# Editing a minibinder against a monooxygenase

The target is the antibiotic biosynthesis monooxygenase of Sinimarinibacterium flocculans.

Target sequence: MTTRDYIEWAPFRVRSGVSEAQLLASSAALQEQFVARQAGFRTRELLRSADGQWVDLVRWDSREAAETAMAAVGTSAACQAYFVLLEPSDAAGGVVLFEPVAVYA

Starting binder sequence: SEEEKEEILEEIMELLTEIGKANGGDFDAEEFEKDVEELDEDLFSNYSIEELRTFLDNLEEYWIERRLQ

Predicted starting complex, target first:
Amino acid sequence: MTTRDYIEWAPFRVRSGVSEAQLLASSAALQEQFVARQAGFRTRELLRSADGQWVDLVRWDSREAAETAMAAVGTSAACQAYFVLLEPSDAAGGVVLFEPVAVYA
Amino acid sequence: SEEEKEEILEEIMELLTEIGKANGGDFDAEEFEKDVEELDEDLFSNYSIEELRTFLDNLEEYWIERRLQ
Repeated sequence: MTTRDYIEWAPFRVRSGVSEAQLLASSAALQEQFVARQAGFRTRELLRSADGQWVDLVRWDSREAAETAMAAVGTSAACQAYFVLLEPSDAAGGVVLFEPVAVYA
Repeated sequence: SEEEKEEILEEIMELLTEIGKANGGDFDAEEFEKDVEELDEDLFSNYSIEELRTFLDNLEEYWIERRLQ
């Protein structure tokens, strides 16, 4: 893993009535059928805070790789099925891309 | 019933296809339908009927939200 990975920060909340098991099943299908197939994909982590905020944290080879994948989500059934489980546009302010500026170990 | 589950699932898959068509871009209807069939095998086949009903309800709301401009 390089220190030049571009980081996708995609916060969200889950719709009422959706279980964690449903979310995780859809997240796995999304990973297998879409995310892992995208050029430049490095890693993906699904994070949860104590108050129920979730984050898809994805690392890409480049900004272009991240932007290309984001442009393709509309044509992926797995992406759409995942988004259906999430609260609409108000969930946590949308996707942000970050460049790591410094890394400490 | 199994018949009811199949009817709900068919409606889900049809609506997912309609959403894909509406999204534009490099949309290939045949490829998208294959993706939906794969999704059925990997995801929806494990849903209870109540989970399918809830998903369809959320999908219909999602579709309405996407059609608003």

Every structure and outcome here is a model's prediction, plausible but untested by experiment.

## p.Glu61Asn/p.Glu65Arg

What happens when the binder's third helix gives up two acids? The variant ranks far below the starting design, which remains the running best. Binder Glu65 formed a salt bridge with target Arg15 and touched target Pro88, while Glu61 grazed Arg15. The model cannot place the variant reliably, but one arginine facing another is a plausible cause.

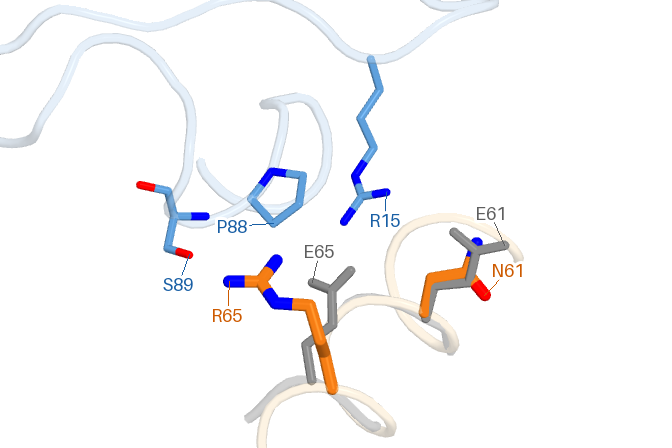
p.Glu61Asn/p.Glu65Arg is overlaid on the earlier pose near target Arg15 and Pro88, with old side chains gray, new ones orange and target residues blue. Throughout, dashed lines are the polar contacts of just the one model drawn; some don't hold up in repeat predictions, and the text doesn't count them.

## p.Asn23Ala/p.Glu51Asp/p.Glu65Ile

Can the binder trim a loop residue and alter two acids in its third helix? Predicted affinity is lower, so the edits are dropped. Binder Ala23 still touches target Gly74 but lacks asparagine's hydrogen bond to that backbone. The shorter Asp51 hardly reaches target Gln22, and Ile65 gives up the salt bridge to target Arg15. Any of these losses could contribute.

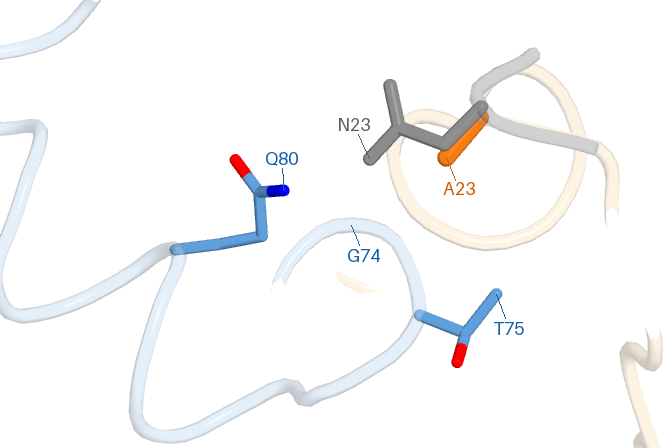
p.Asn23Ala is shown beside target Gly74, Thr75 and Gln80.

## p.Asp26Ser/p.Phe44Asn/p.Glu61Lys

What about one edit each in the loop, second helix and third helix? This variant is predicted to bind much worse and is discarded. Binder Asp26, Phe44 and Glu61 only brushed target Thr75, Ala81 and Arg15, respectively. Lysine may be repelled by Arg15, though without a dependable pose the cause stays open.

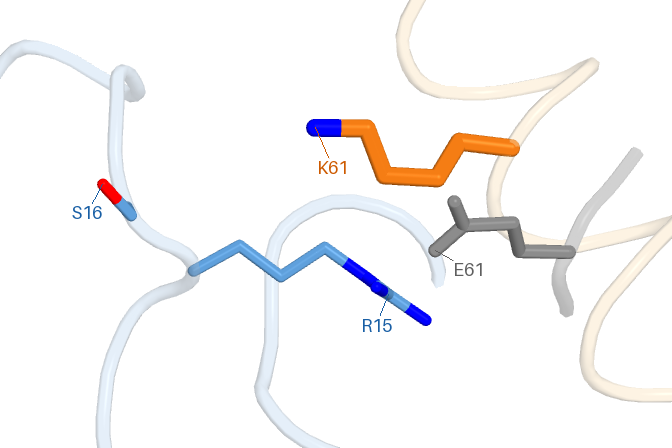
p.Glu61Lys is shown near target Arg15 and Ser16.

## p.Val36Leu/p.Leu59Trp

Do larger hydrophobic residues in the second and third helices help? The pair underperforms in silico and is not kept. Binder Leu36 meets target Ala77 more fully than valine did, and Trp59 contacts target Val84 as leucine did. Despite some gains elsewhere, binder Phe55 loses target Leu85, so the bulk may disturb neighbouring packing.

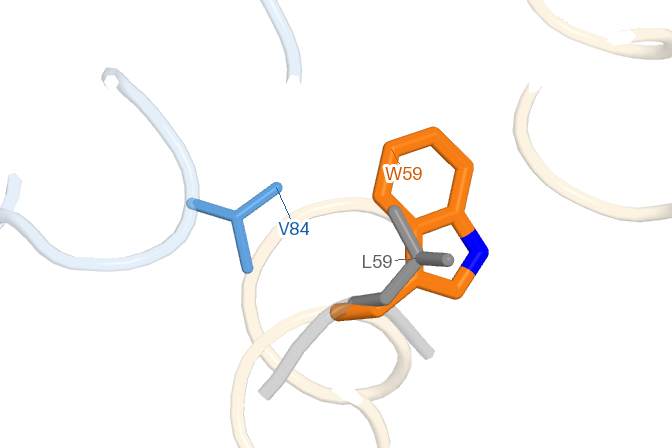
p.Leu59Trp is shown with target Val84.

## p.Asn58Phe/p.Leu59Ala

What if one third-helix residue grows while its neighbour shrinks? The modelled interaction gets stronger, and this becomes the running best. Binder Asn58 touched only target Arg15, whereas Phe58 spreads over target Arg15, Gly17, Val18 and Val84. Ala59 retains the Val84 contact, and binder Asn23 gains a hydrogen bond to target Gln80. The ring probably helps by burying nonpolar surface, though neither edit is tested alone.

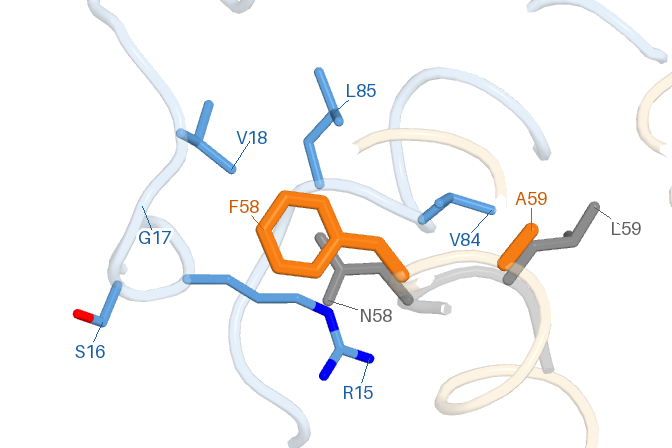
p.Asn58Phe/p.Leu59Ala is shown among target Arg15, Gly17, Val18, Val84 and Leu85.

## p.Asp26Gly/p.Asp35Ser

How does the binder fare without two aspartates, in its loop and second helix? It ranks far higher, and both edits join the running best. Both aspartates made only glancing contacts. Now binder Ser35 hydrogen-bonds to the backbone of target Thr75 and Ala77 and rests against Ser76.

Binder Gly26 makes a backbone-to-backbone hydrogen bond with target Ala71, and Gly25 does likewise with target Val73 and Gly74, while binder Asn23 releases Gly74. A flexible glycine and a small, uncharged hydroxyl plausibly let the two chains approach closely.

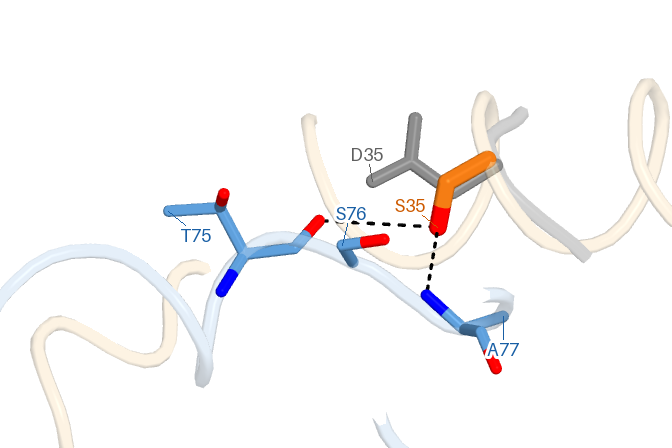
p.Asp35Ser is shown beside target Thr75, Ser76 and Ala77.

## p.Leu39Val/p.Tyr62Met

Will smaller side chains serve in the second and third helices? Predicted affinity is much lower, and the running best stands. Binder Val39 keeps target Ala77 and Ala78 but falls short of Ala81, which leucine reached. Met62 touches target Phe83 and Val84 as tyrosine did, while binder Phe58 loses target Gly17 and Leu85. Looser packing is a reasonable inference.

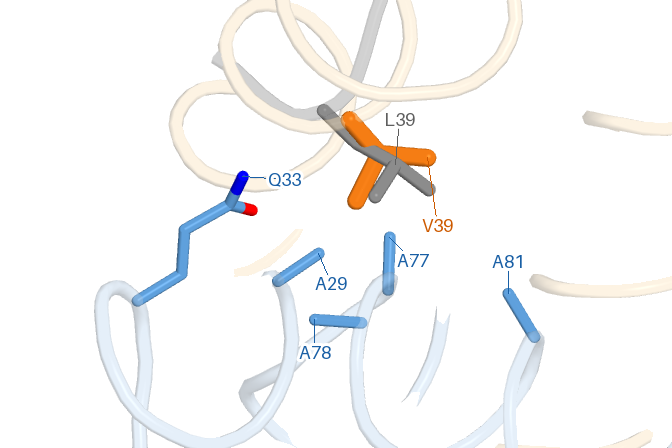
p.Leu39Val is shown near target Ala77, Ala78 and Ala81.

## p.Phe27Tyr/p.Leu43Phe/p.Tyr62Ala

What follows from changing one aromatic ring, adding another and removing a third? The variant ranks lower and is set aside. Binder Phe43 adds target Ala29 to leucine's contacts with Ala25 and Ser26. However, Tyr27 only skims target Gly74, where phenylalanine rested, and Ala62 keeps target Val84 but loses Phe83. The losses may outweigh the extra contact.

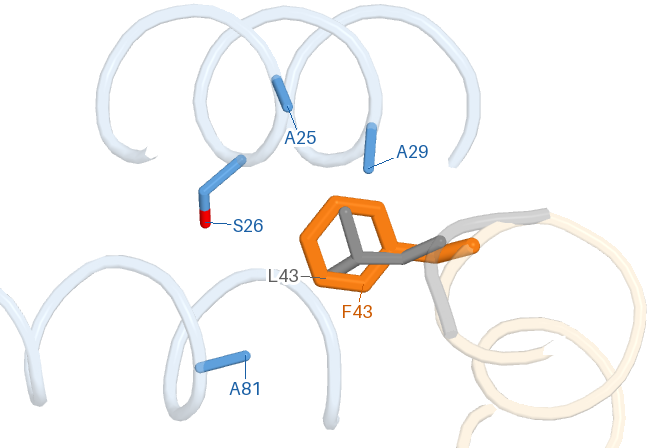
p.Leu43Phe is shown with target Ala25, Ser26, Ala29 and Ala81.

## p.Gly25Leu/p.Leu43Met

Is there room for leucine in the loop, with methionine in the second helix? The modelled interaction gets much weaker, so neither stays. Binder Met43 extends leucine's contacts to target Ala29, but Leu25 loses glycine's backbone hydrogen bonds to target Val73 and Gly74. Those bonds may need a close approach or backbone shape that a side chain obstructs.

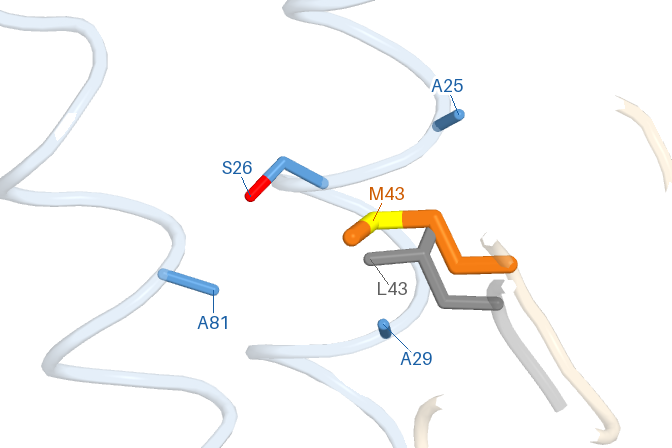
p.Leu43Met is shown with target Ala25, Ser26, Ala29 and Ala81.

## p.Gly26Ser/p.Phe58Gly/p.Ala59Trp

Can the third helix's ring move one position along, while the loop gains a serine? The variant underperforms badly in silico and is dropped. Binder Phe58 covered target Arg15, Gly17, Val18, Gln22 and Leu85, Ala59 met target Val84, and Gly26 bonded to target Ala71. No trustworthy pose emerges, but glycine at 58 would remove a broad contact and could destabilize the helix.

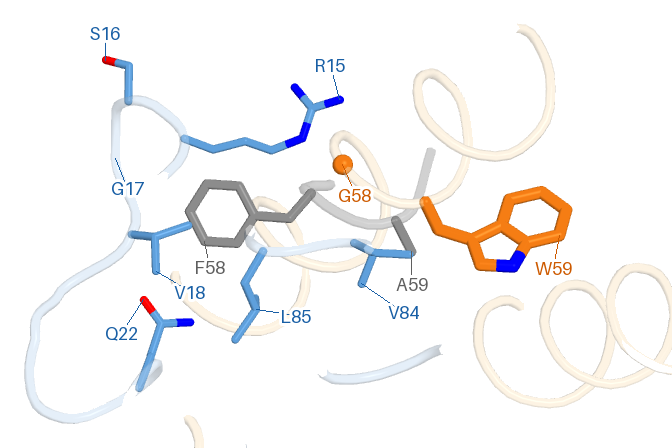
p.Phe58Gly/p.Ala59Trp is shown near target Arg15, Val18, Gln22, Val84 and Leu85.

## p.Ser35Pro/p.Val36Ile/p.Glu61Thr

How do proline and two beta-branched residues suit these helices? The variant is predicted to bind far worse, leaving the running best unchanged. Binder Pro35 has no hydroxyl to maintain serine's bonds to target Thr75 and Ala77, and it may distort the helix. Ile36 loses valine's contact with target Ala77, and Thr61 cannot preserve the salt bridge Glu61 now makes with target Arg15.

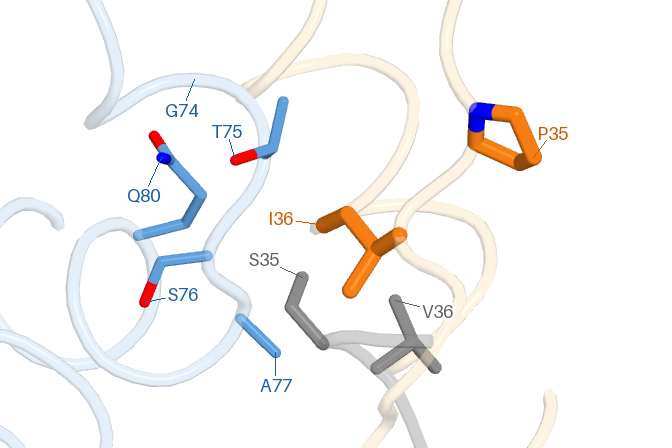
p.Ser35Pro/p.Val36Ile is shown near target Thr75, Ser76 and Ala77, with the old binder overlaid on the new pose.

## p.Leu39Phe/p.Leu43Glu/p.Glu61Thr

What if two second-helix leucines become a ring and an acid, alongside threonine at 61? The result ranks far lower and is not carried forward. Binder Leu39 lay against target Ala77, Ala78 and Ala81, and Leu43 against target Ala25 and Ser26. The new pose is uncertain, so crowding at 39, a charge near alanines at 43 and the missing bridge to target Arg15 are all only candidates.

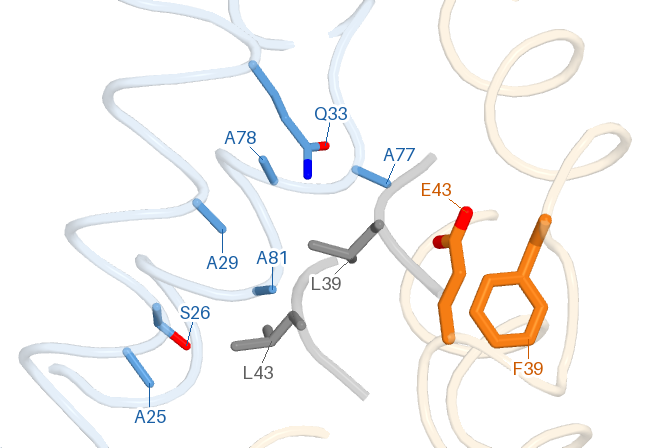
p.Leu39Phe/p.Leu43Glu is overlaid on the earlier pose near target Ala25, Ser26, Ala77, Ala78 and Ala81.

## p.Glu38Gln/p.Phe55Tyr

Do conservative swaps in the second and third helices matter? Predicted affinity is lower, and both are dropped. Binder Gln38 still touches target Gln33 but forfeits the salt bridge to Arg37. Tyr55 keeps phenylalanine's contacts with target Ala81, Val84 and Leu85 and hydrogen-bonds to the Ala81 backbone, while binder Phe58 loses Leu85. The new bond apparently does not repay those losses.

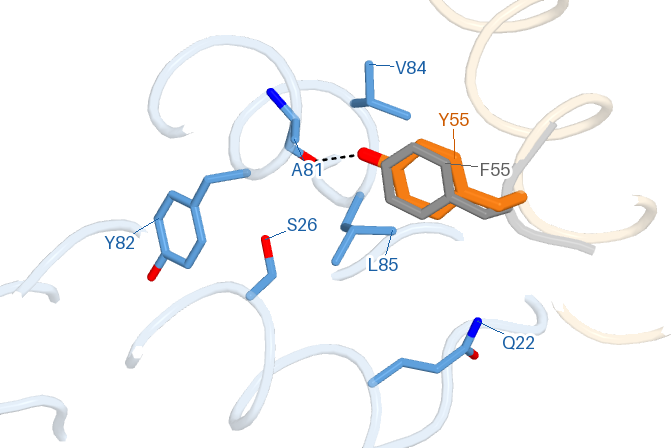
p.Phe55Tyr is shown among target Ala81, Val84 and Leu85.

## p.Leu43Lys/p.Glu51Gln/p.Phe58Met

How do three flexible side chains do across the second and third helices? In silico they greatly underperform the running best, which stands. Binder Glu51 had little contact with target Gln22, so the likelier causes are a charged Lys43 near target Ala25 and the loss of the broad ring at 58. The model finds no convincing placement to confirm either.

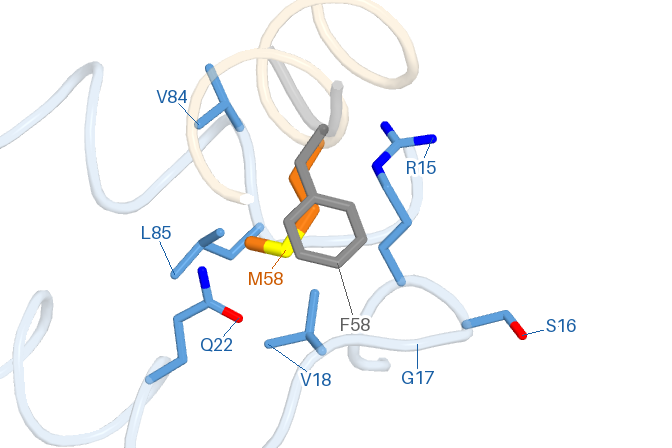
p.Phe58Met is overlaid on the earlier pose near target Arg15, Val18, Gln22 and Leu85.

## p.Phe27Asn/p.Ala59Ile/p.Tyr62Ile

What do asparagine in the loop and two isoleucines in the third helix bring? The modelled interaction is far weaker, and the variant is discarded. Binder Asn27 loses phenylalanine's contact with target Gly74, and Gly25 loses both backbone bonds, suggesting that the ring supported the loop. Ile59 reaches only target Val84, as alanine did, while Ile62 misses target Phe83.

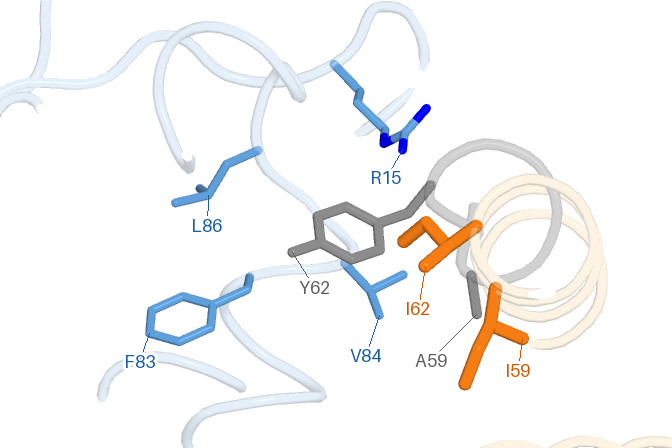
p.Ala59Ile/p.Tyr62Ile is shown near target Phe83 and Val84.

## p.Phe32Gln/p.Leu43Tyr/p.Phe55Ser

Can hydrogen-bonding residues replace three hydrophobic ones in the helices? This variant is predicted to bind much worse and is not kept. Binder Gln32, Tyr43 and Ser55 bond to target Gln80, Glu32 and Gln22, respectively. Yet binder Phe32 had covered target Thr75, Ser76, Ala77 and Gln80, and Phe55 had covered target Ala81, Val84 and Leu85. Polar bonds must compete with water and probably cannot replace so much buried surface.

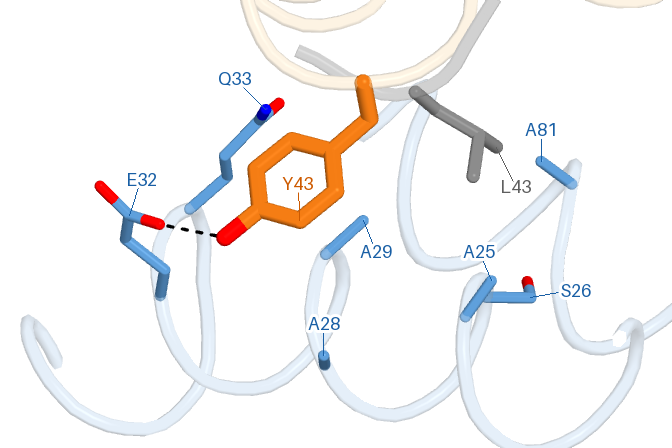
p.Leu43Tyr is shown near target Ala28, Ala29 and Glu32.

## p.Leu43Phe/p.Phe44Ala/p.Asn46Ala

What about a ring and two alanines at the end of the second helix? The variant ranks higher and becomes the running best. Binder Phe43 gives up target Ala25 and Ser26 and only grazes Ala81, while binder Tyr47 takes over at Ala25. Positions 44 and 46 have no lasting target contact before or after.

The contacts do not explain the gain, although alanine may stabilize the helix. Phe43 also appeared in a lower-ranking variant, so it cannot take the credit alone.

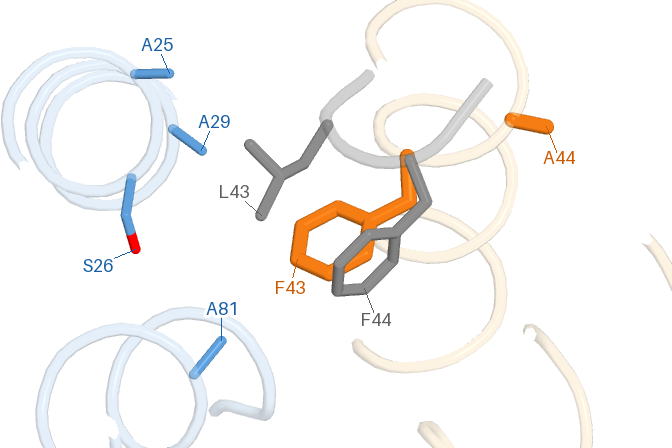
p.Leu43Phe/p.Phe44Ala is shown near target Ala25, Ser26, Ala29 and Ala81.

## p.Val36Phe/p.Tyr62Arg

How does a ring in the second helix combine with arginine in the third? Predicted affinity is far lower, so both are dropped. Binder Phe36 increases contact with target Ala77. Arg62 trades tyrosine's packing against target Phe83 and Val84 for hydrogen bonds to the backbone of Phe83 and Leu86, bringing its positive charge near target Arg15. Binder Asn23, Gly25 and Ser35 each lose a hydrogen bond, so repulsion and crowding may both contribute.

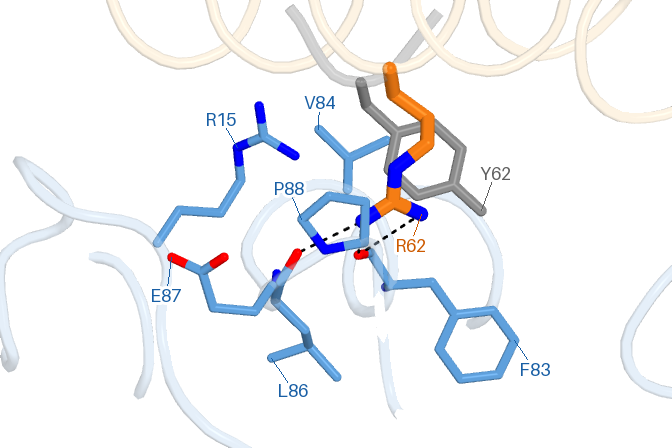
p.Tyr62Arg is shown near target Arg15, Phe83, Val84 and Leu86.

## The resulting design

The best design overall carries p.Asp26Gly/p.Asp35Ser/p.Leu43Phe/p.Phe44Ala/p.Asn46Ala/p.Asn58Phe/p.Leu59Ala. It ranks far above the start, with a confidently modelled interface.

Final binder sequence: SEEEKEEILEEIMELLTEIGKANGGGFDAEEFEKSVEELDEDFASAYSIEELRTFLDFAEEYWIERRLQ

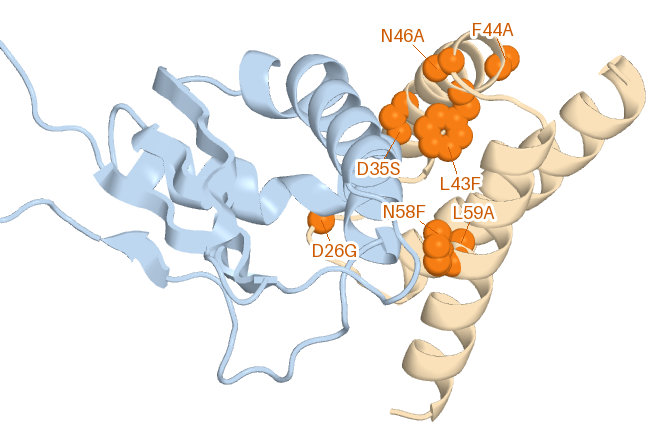
The final complex is shown with the target pale blue, the binder pale orange and side chains that differ from the start as orange spheres.

## What this target wants from a binder

The predictions favor broad hydrophobic coverage of the target helix running from Thr75 to Leu85. On the binder, this comes from phenylalanine at 32 and 55, leucine at 39 and tyrosine at 62. Phenylalanine at 58 extends the coverage to the target's Arg15 to Val18 loop, with a small alanine beside it at 59.

Near target Gly74 to Ala77, they favor small residues that reach the backbone: binder Gly25 and Ser35, accompanied by Gly26 and Phe27. At the edges they favor acids, with binder Glu38 facing target Arg37, and Glu61 and Glu65 facing target Arg15.

They disfavor positive charge near target Arg15. On the binder, they disfavor charge at 43, bulk at 25, 36 or 59, proline at 35, and trading interface rings for small or polar residues. Because every variant combines edits, these preferences are inferred from patterns, and no single edit's effect is established.